# A nanobody against an EthD family reductase

The target, an EthD family reductase from Actinomadura: MPKRTILHVESGPAGPDVADEYNRWYDEVHIPEMLAIEGVVAARRYAPLDGDTYVAHYEIEGDPKDVMKRLQDAARDGTMHLSDTARKDPPARMLLMELVAERDAASG

The starting nanobody: QLQLVESGGGLVQAGGSMRLSCAASGTFFIFSMGWHRQAPGKQRELVAKIDDDITDYDDSVKGRFTISRDNTKNTVYLQMNSLKVEDTAVYYCAAKPFYNLGTLYWGQGTQVTVSS

Predicted complex (target, then binder):
């Protein structure tokens, strides 16, 4: 069974006055740069229906350690453009997750 | 929420050794971790930091202190050898999460006292 790995990222704008800039950066700059990382093959981003925390899910192919290393290298060398509009408190939360169960509600 | 918890401090004789630990919780990935210290009446200053396998040390501790990281536990260690009285300080764990690279997040600190 092929592994399905997701990088789960919780973040949000630093305040309402920069929310539009934060979302433009995320959708127009950050997601394309994430997808340029070898092994990051899809991205889905969710706006909160309540509160101010957005969630991005990145589908990961290959060894997650290698992908995270490439991500770190891109941030270190400046090829990934991070934004000052992102909230610092709490800092973004990153979780690496593996699919362990999947069910559909469809009747057979 | 990101939390940093230091342990391992205490009293040690000059010339001795001590190992500090800092465990991070609340996020899987932390871009870099490190140790700073603050002696009485002085500003907090960098001691060592680690970013993946890349380490950086203050000149006053090179050759005596070693920073290491266990990424499977989000834990950073500081092995302190050949301790001197001037190493006496509160040692703080510091972390930079990925999306906030310009911001340091701090633990509560642990006291290290080196007696002559």
């Amino acid at each position: 069974m092929p592994k399905r790995t997701i990088l789960h990222v919780e973040s949000g704008p630093a305040g309402p006055d920069v929310a539009d800039e934060y979302n433009r950066w995320y959708d127009e700059v950050h997601i394309p740069e994430m997808l340029a990382i070898e092994g990051v093959v899809a991205a889905r981003r969710y706006a909160p229906l309540d509160g101010d925390t957005y969630v991005a899910h990145y589908e990961i192919e290959g060894d997650p350690k290698d992908v995270m290393k490439r991500l770190q290298d891109a941030a270190r060398d400046g090829t990934m453009h991070l934004s000052d509009t992102a909230r610092k408190d709490p800092p973004a939360r990153m979780l690496l997750m593996e699919l362990v169960a999947e069910r559909d509600a469809a009747s057979g | 929420q990101l939390q940093l918890v230091e342990s391992g401090g205490g009293l040690v004789q000059a010339g001795g050794s001590m190992r500090l630990s800092c465990a991070a919780s609340g996020t899987f990935f932390i871009f870099s971790m490190g140790w700073h210290r603050q002696a009485p009446g002085k500003q907090r200053e960098l001691v060592a930091k680690i970013d993946d396998d890349i380490t950086d040390y203050d000149d006053s501790v090179k050759g005596r202190f070693t920073i290491s990281r266990d990424n499977t536990k989000n834990t950073v260690y500081l092995q302190m050898n050949s301790l001197k009285v001037e190493d006496t300080a509160v040692y703080y764990c510091a972390a930079k999460p990925f999306y906030n690279l310009g911001t340091l997040y701090w633990g509560q600190g642990t006291q290290v006292t080196v007696s002559s």

The site combined a helical face (target Met68 to Arg76), a loop running into a strand (Arg87 to Leu95), and a pocket lined by Val9, Trp25, His30 and Leu82. Numbering is sequential along each chain and follows no antibody scheme. All structures and effects on binding were computational judgments from predicted interfaces, not measurements. Each design was made from the best so far, called the template.

## CDR1 and the helical face

The first design carried F28Y/F31I/S32E/K96R. Binder Phe28 paired backbones with target Met94 and touched Leu95 and Leu96, Phe31 lay on target Gln72 and Arg76, and the other two made no lasting contact. Predicted binding was enhanced, and this became the template. Tyr28 shifted to target Pro91, Ala92 and Arg93, Ile31 kept Gln72, and binder Thr27 took over the backbone pairing, perhaps a better register for CDR1.

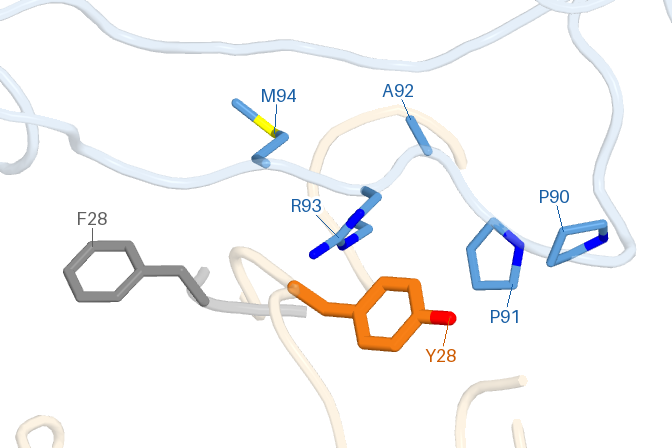
F28Y near target Pro91 to Met94, with the old binder laid onto the new pose (old side chain gray, new orange, target blue). Here and below, any dashes link polar atoms that lie close in one sampled model; the description keeps to bonds found in a majority of the models.

Next came F29Y/D52E/L101Y. Binder Phe29 touched target Met68, Leu71, Gln72 and Met94, Asp52 formed a salt bridge with target Lys69, and Leu101 met target Ala75 and Leu82. The modelled hold was looser. Tyr29 kept only the methionines, while Glu52 and Tyr101 turned toward target Arg76, giving up possibly useful contacts with Lys69 and Leu82.

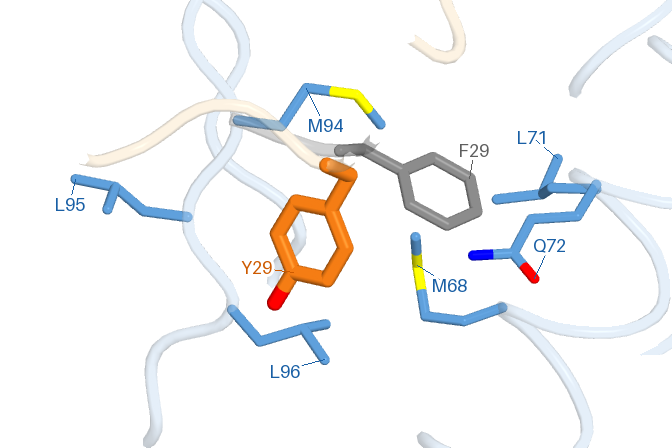
F29Y beside target Met68, Leu71, Gln72 and Met94.

D51Y/N100Q/L101P replaced an aspartate bonded to target Gln72 and Arg76, an asparagine bonded to the target Arg87 backbone, and the same leucine. Affinity was predicted to be higher, making this the template. Tyr51 lay against Gln72 and Arg76 and hydrogen-bonded to their backbones, Gln100 added target Lys88 and a bond to the Ala92 backbone, and Pro101 kept target Leu82. Longer reach at 51 and 100 may have helped, though no mutation was isolated.

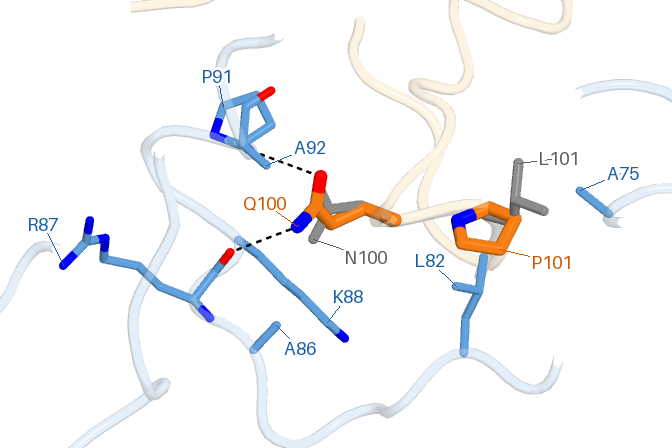
N100Q/L101P with target Leu82, Arg87, Lys88 and Ala92.

## The pocket and its surroundings

In Y51F/D52S/Y99F, two helix contacts changed along with binder Tyr99, which filled the pocket and hydrogen-bonded to target His30. Computed binding was greatly diminished. Phe99 lost that bond, Phe51 merely rested on target Arg76, and Ser52 bonded to target Asp73 instead of Lys69. Both rings still made contact, so the missing hydroxyls and salt bridge were likely causes.

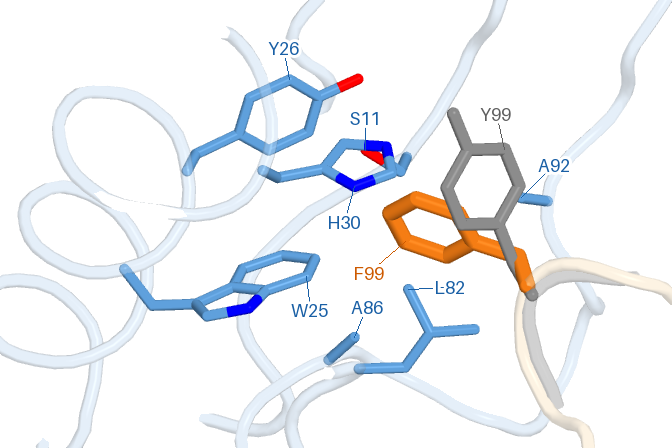
Y99F among target Trp25, Tyr26, His30 and Ala92.

D52E/I54W/Y99Q altered the partner of target Lys69, an isoleucine grazing target Arg76, and the pocket tyrosine. The predicted hold was far looser. The binder could not be placed reliably, so I could only suspect that glutamine was too small and polar for the pocket.

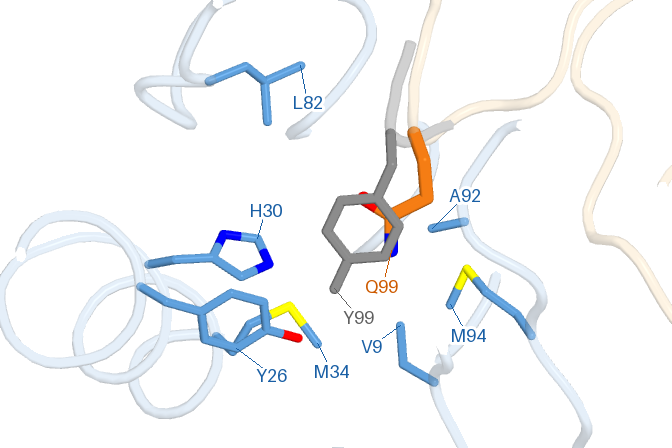
Y99Q with target Val9, His30, Met34 and Leu82.

With Y28V/F29N/D52W, the residues replaced had touched target Pro91 to Arg93, Met68 and Met94, and Lys69, respectively. Expected affinity came out much lower. No dependable pose emerged, although an amide facing methionines and a forfeited salt bridge were plausible costs.

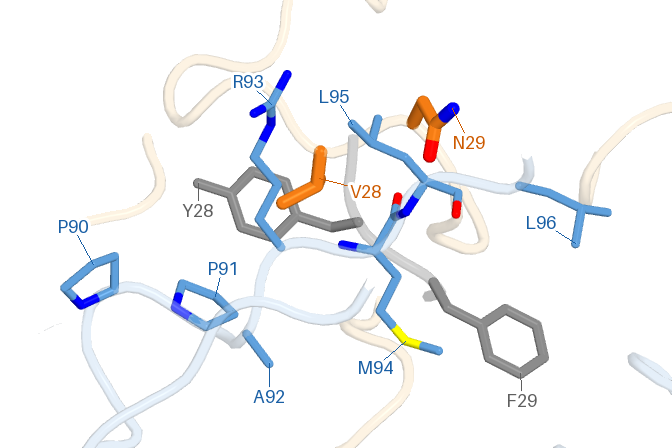
Y28V/F29N along target Pro90 to Leu96.

Y28F/I54G/Y99L revisited the ring on target Pro91, the isoleucine near target Arg76, and the pocket tyrosine. Modelled binding was sharply diminished. Phe28 retained its contacts, but Leu99 reached only target Met94, and binder Tyr51 lost most of its grip on the helix. An underfilled pocket seemed likely, and glycine may also have loosened CDR2.

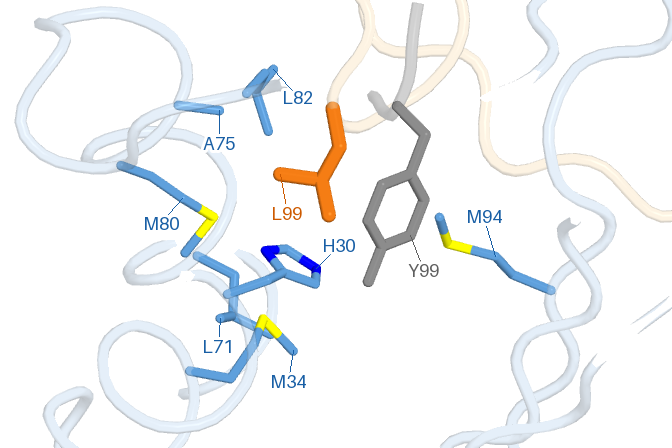
Y99L with target His30, Leu82 and Met94.

## The Lys88 loop and the helix

In I30Y/I54W/Y105M, the isoleucines had only brushed target Gln72 and Arg76, whereas binder Tyr105 bonded to the target Lys88 backbone and leaned on Pro91. The computed hold was much looser. The new aromatics remained peripheral, and Met105 hardly reached Pro91. Binder Gln100 also lost its bond to target Ala92, suggesting that Tyr105 had steadied this edge.

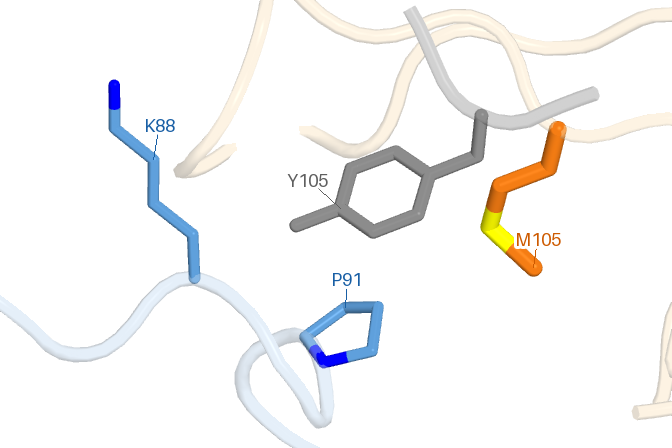
Y105M beside target Lys88 and Pro91.

D52Q/F98I/P101V changed the salt-bridging aspartate, the proline on target Leu82, and binder Phe98, which sat among target Leu71, Ala75, Met80 and Met94. Predicted affinity ended up far lower. There was no trustworthy pose to explain why, but isoleucine may have been too short to span that hydrophobic patch.

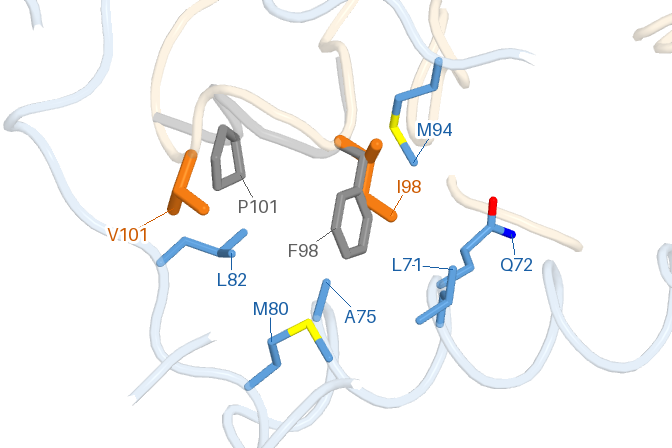
F98I/P101V laid onto the earlier design's pose, near target Leu71, Ala75, Met80 and Leu82.

F29M/Y51N/T103E involved the ring on target Met68 and Met94, the tyrosine on the helix, and a threonine just reaching target Lys88. Binding was predicted to diminish. Met29 added target Leu71 and Gln72, and Glu103 formed a salt bridge with Lys88, but Asn51 scarcely met the helix. That loss probably outweighed the gains.

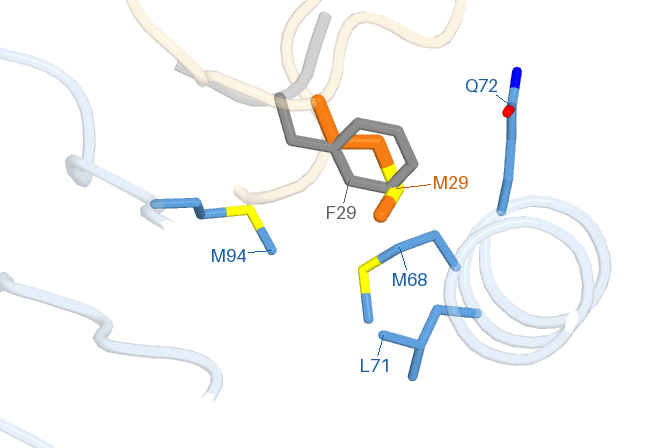
F29M among target Met68, Leu71, Gln72 and Met94.

The next design was T27D/I54Y/Y105L. Binder Thr27 bonded to target Arg93 and Met94 and touched Leu95, Ile54 skimmed target Arg76, and Tyr105 held the target Lys88 backbone. The expected hold was far looser. Placement was too uncertain to read contacts, though leucine could not have supplied the hydroxyl of Tyr105.

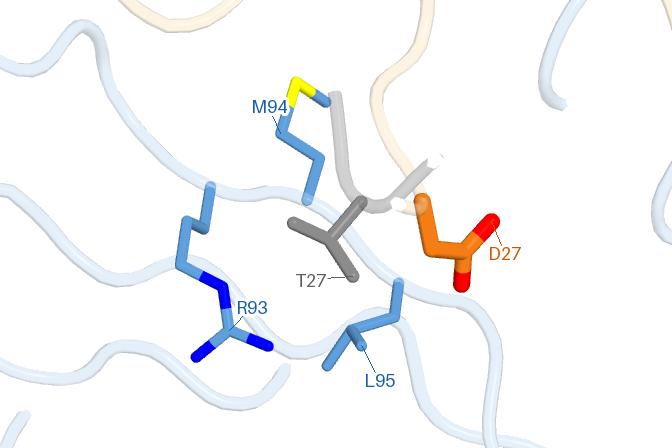
T27D laid onto the earlier design's pose, beside target Arg93, Met94 and Leu95.

I31L/Y51Q/P101F replaced two residues lying on target Gln72 and the proline on target Leu82. Modelled affinity was left much lower. Without a reliable pose the cause stayed open, with loss of the Tyr51 ring and crowding at 101 both candidates.

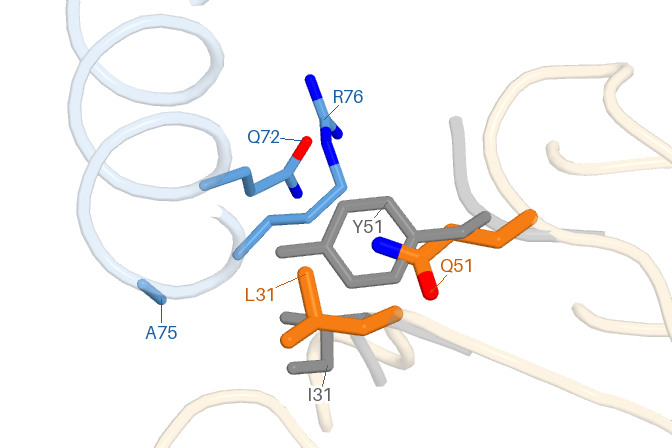
Y51Q/I31L near target Gln72, Ala75 and Arg76.

## The strand edge and its neighbours

T27Y/F29V/F98V/Y105W altered the strand-pairing threonine, both phenylalanines touching target Met94, and the tyrosine on target Lys88. Predicted binding was greatly diminished. The complex was poorly defined, but two valines would presumably cover much less hydrophobic surface than the rings had.

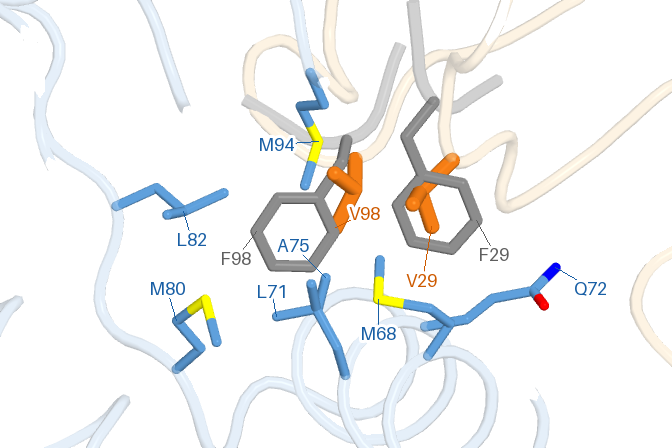
F98V/F29V with target Met68, Leu71, Met80 and Met94.

I31F/Y51D/Q100N/P101L restored starting residues where the template touched target Gln72, Arg76, the Arg87 and Ala92 backbones, and Leu82. The modelled hold was far looser. Phe31 and Asp51 engaged Arg76 and Leu101 kept Leu82, but the bonds from 51 and 100 to the target backbone vanished. A salt bridge to Arg76 apparently could not compensate.

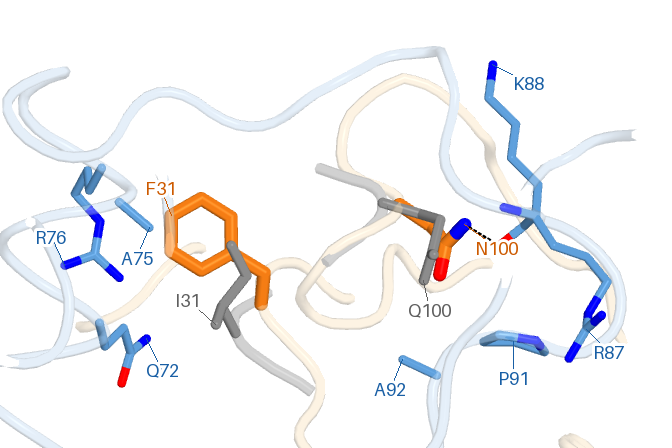
Q100N/I31F with target Gln72, Arg76, Arg87 and Ala92.

F29P/Y51D/P97L/Q100N changed those same two backbone-binding residues, the ring on the target methionines, and a proline against target Pro91. Computed affinity fell a long way. Leu97 kept Pro91, but Pro29 lost target Met68, and Asp51 and Asn100 again made no backbone bonds, which probably contributed.

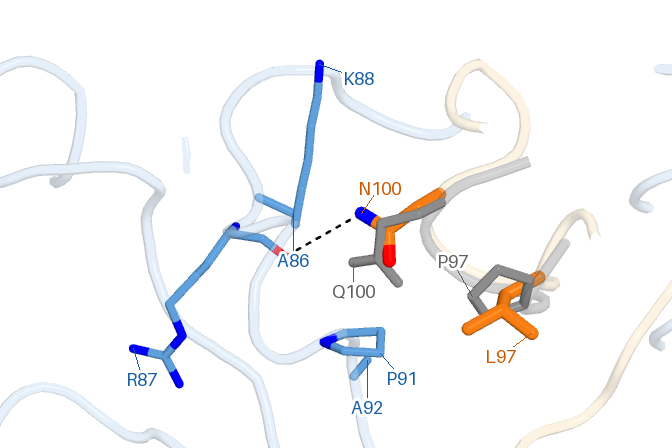
Q100N/P97L near target Arg87, Lys88, Pro91 and Ala92.

In T27R/Y28V/P97L, the threonine had paired with target Met94, the tyrosine had covered target Pro91 to Arg93, and the proline had touched Pro91. Predicted binding was enhanced, and the mutations were kept. Arg27 preserved the pairing and lay along target Arg93 and Leu95, its long chain perhaps offsetting the like charge. Val28 and Leu97 touched Pro91, while binder Phe29, Ile31 and Asp52 gained helix contacts. Y28V and P97L were thus tolerated here, which pointed to their companions in the earlier losses.

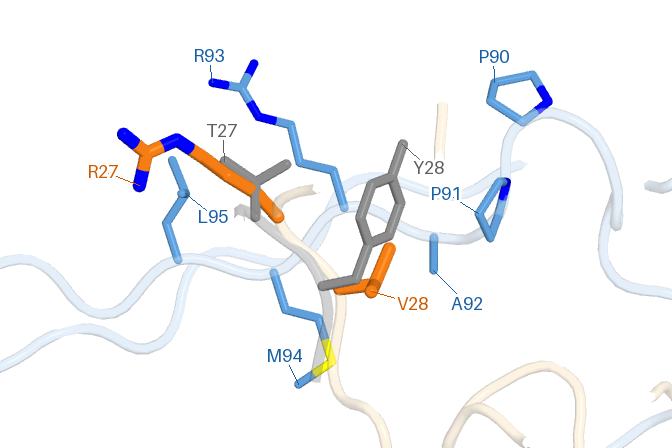
T27R/Y28V along target Pro91, Arg93, Met94 and Leu95.

## The whole interface

That design was the best, with a confidently modelled interface and predicted binding far better than at the start. It carried T27R/F28V/F31I/S32E/D51Y/K96R/P97L/N100Q/L101P.

Its sequence: QLQLVESGGGLVQAGGSMRLSCAASGRVFIIEMGWHRQAPGKQRELVAKIYDDITDYDDSVKGRFTISRDNTKNTVYLQMNSLKVEDTAVYYCAARLFYQPGTLYWGQGTQVTVSS

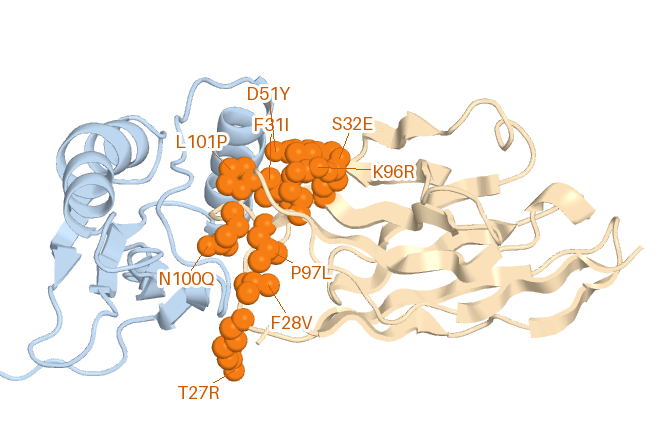
The final complex, target pale blue and binder pale orange, with side chains that differ from the start as orange spheres.

Because mutations came in groups, each position's preference remained an inference. The predictions favored a binder with tyrosine at 99, filling the pocket and bonding to target His30, and phenylalanines at 29 and 98 on the hydrophobic surface around target Leu71. They also favored side chains able to hydrogen-bond to exposed target backbone, namely Tyr51, Gln100 and Tyr105. Binder Asp52 facing target Lys69, Pro101 on target Leu82, and backbone pairing between position 27 and target Met94 completed the interface.

Binder positions 27, 28 and 97 allowed some variety. The changes to avoid, by these predictions, were shrinking the aromatics at 29, 98 and 99, removing the hydroxyls at 51, 99 and 105, and trading bonds to the target backbone for salt bridges.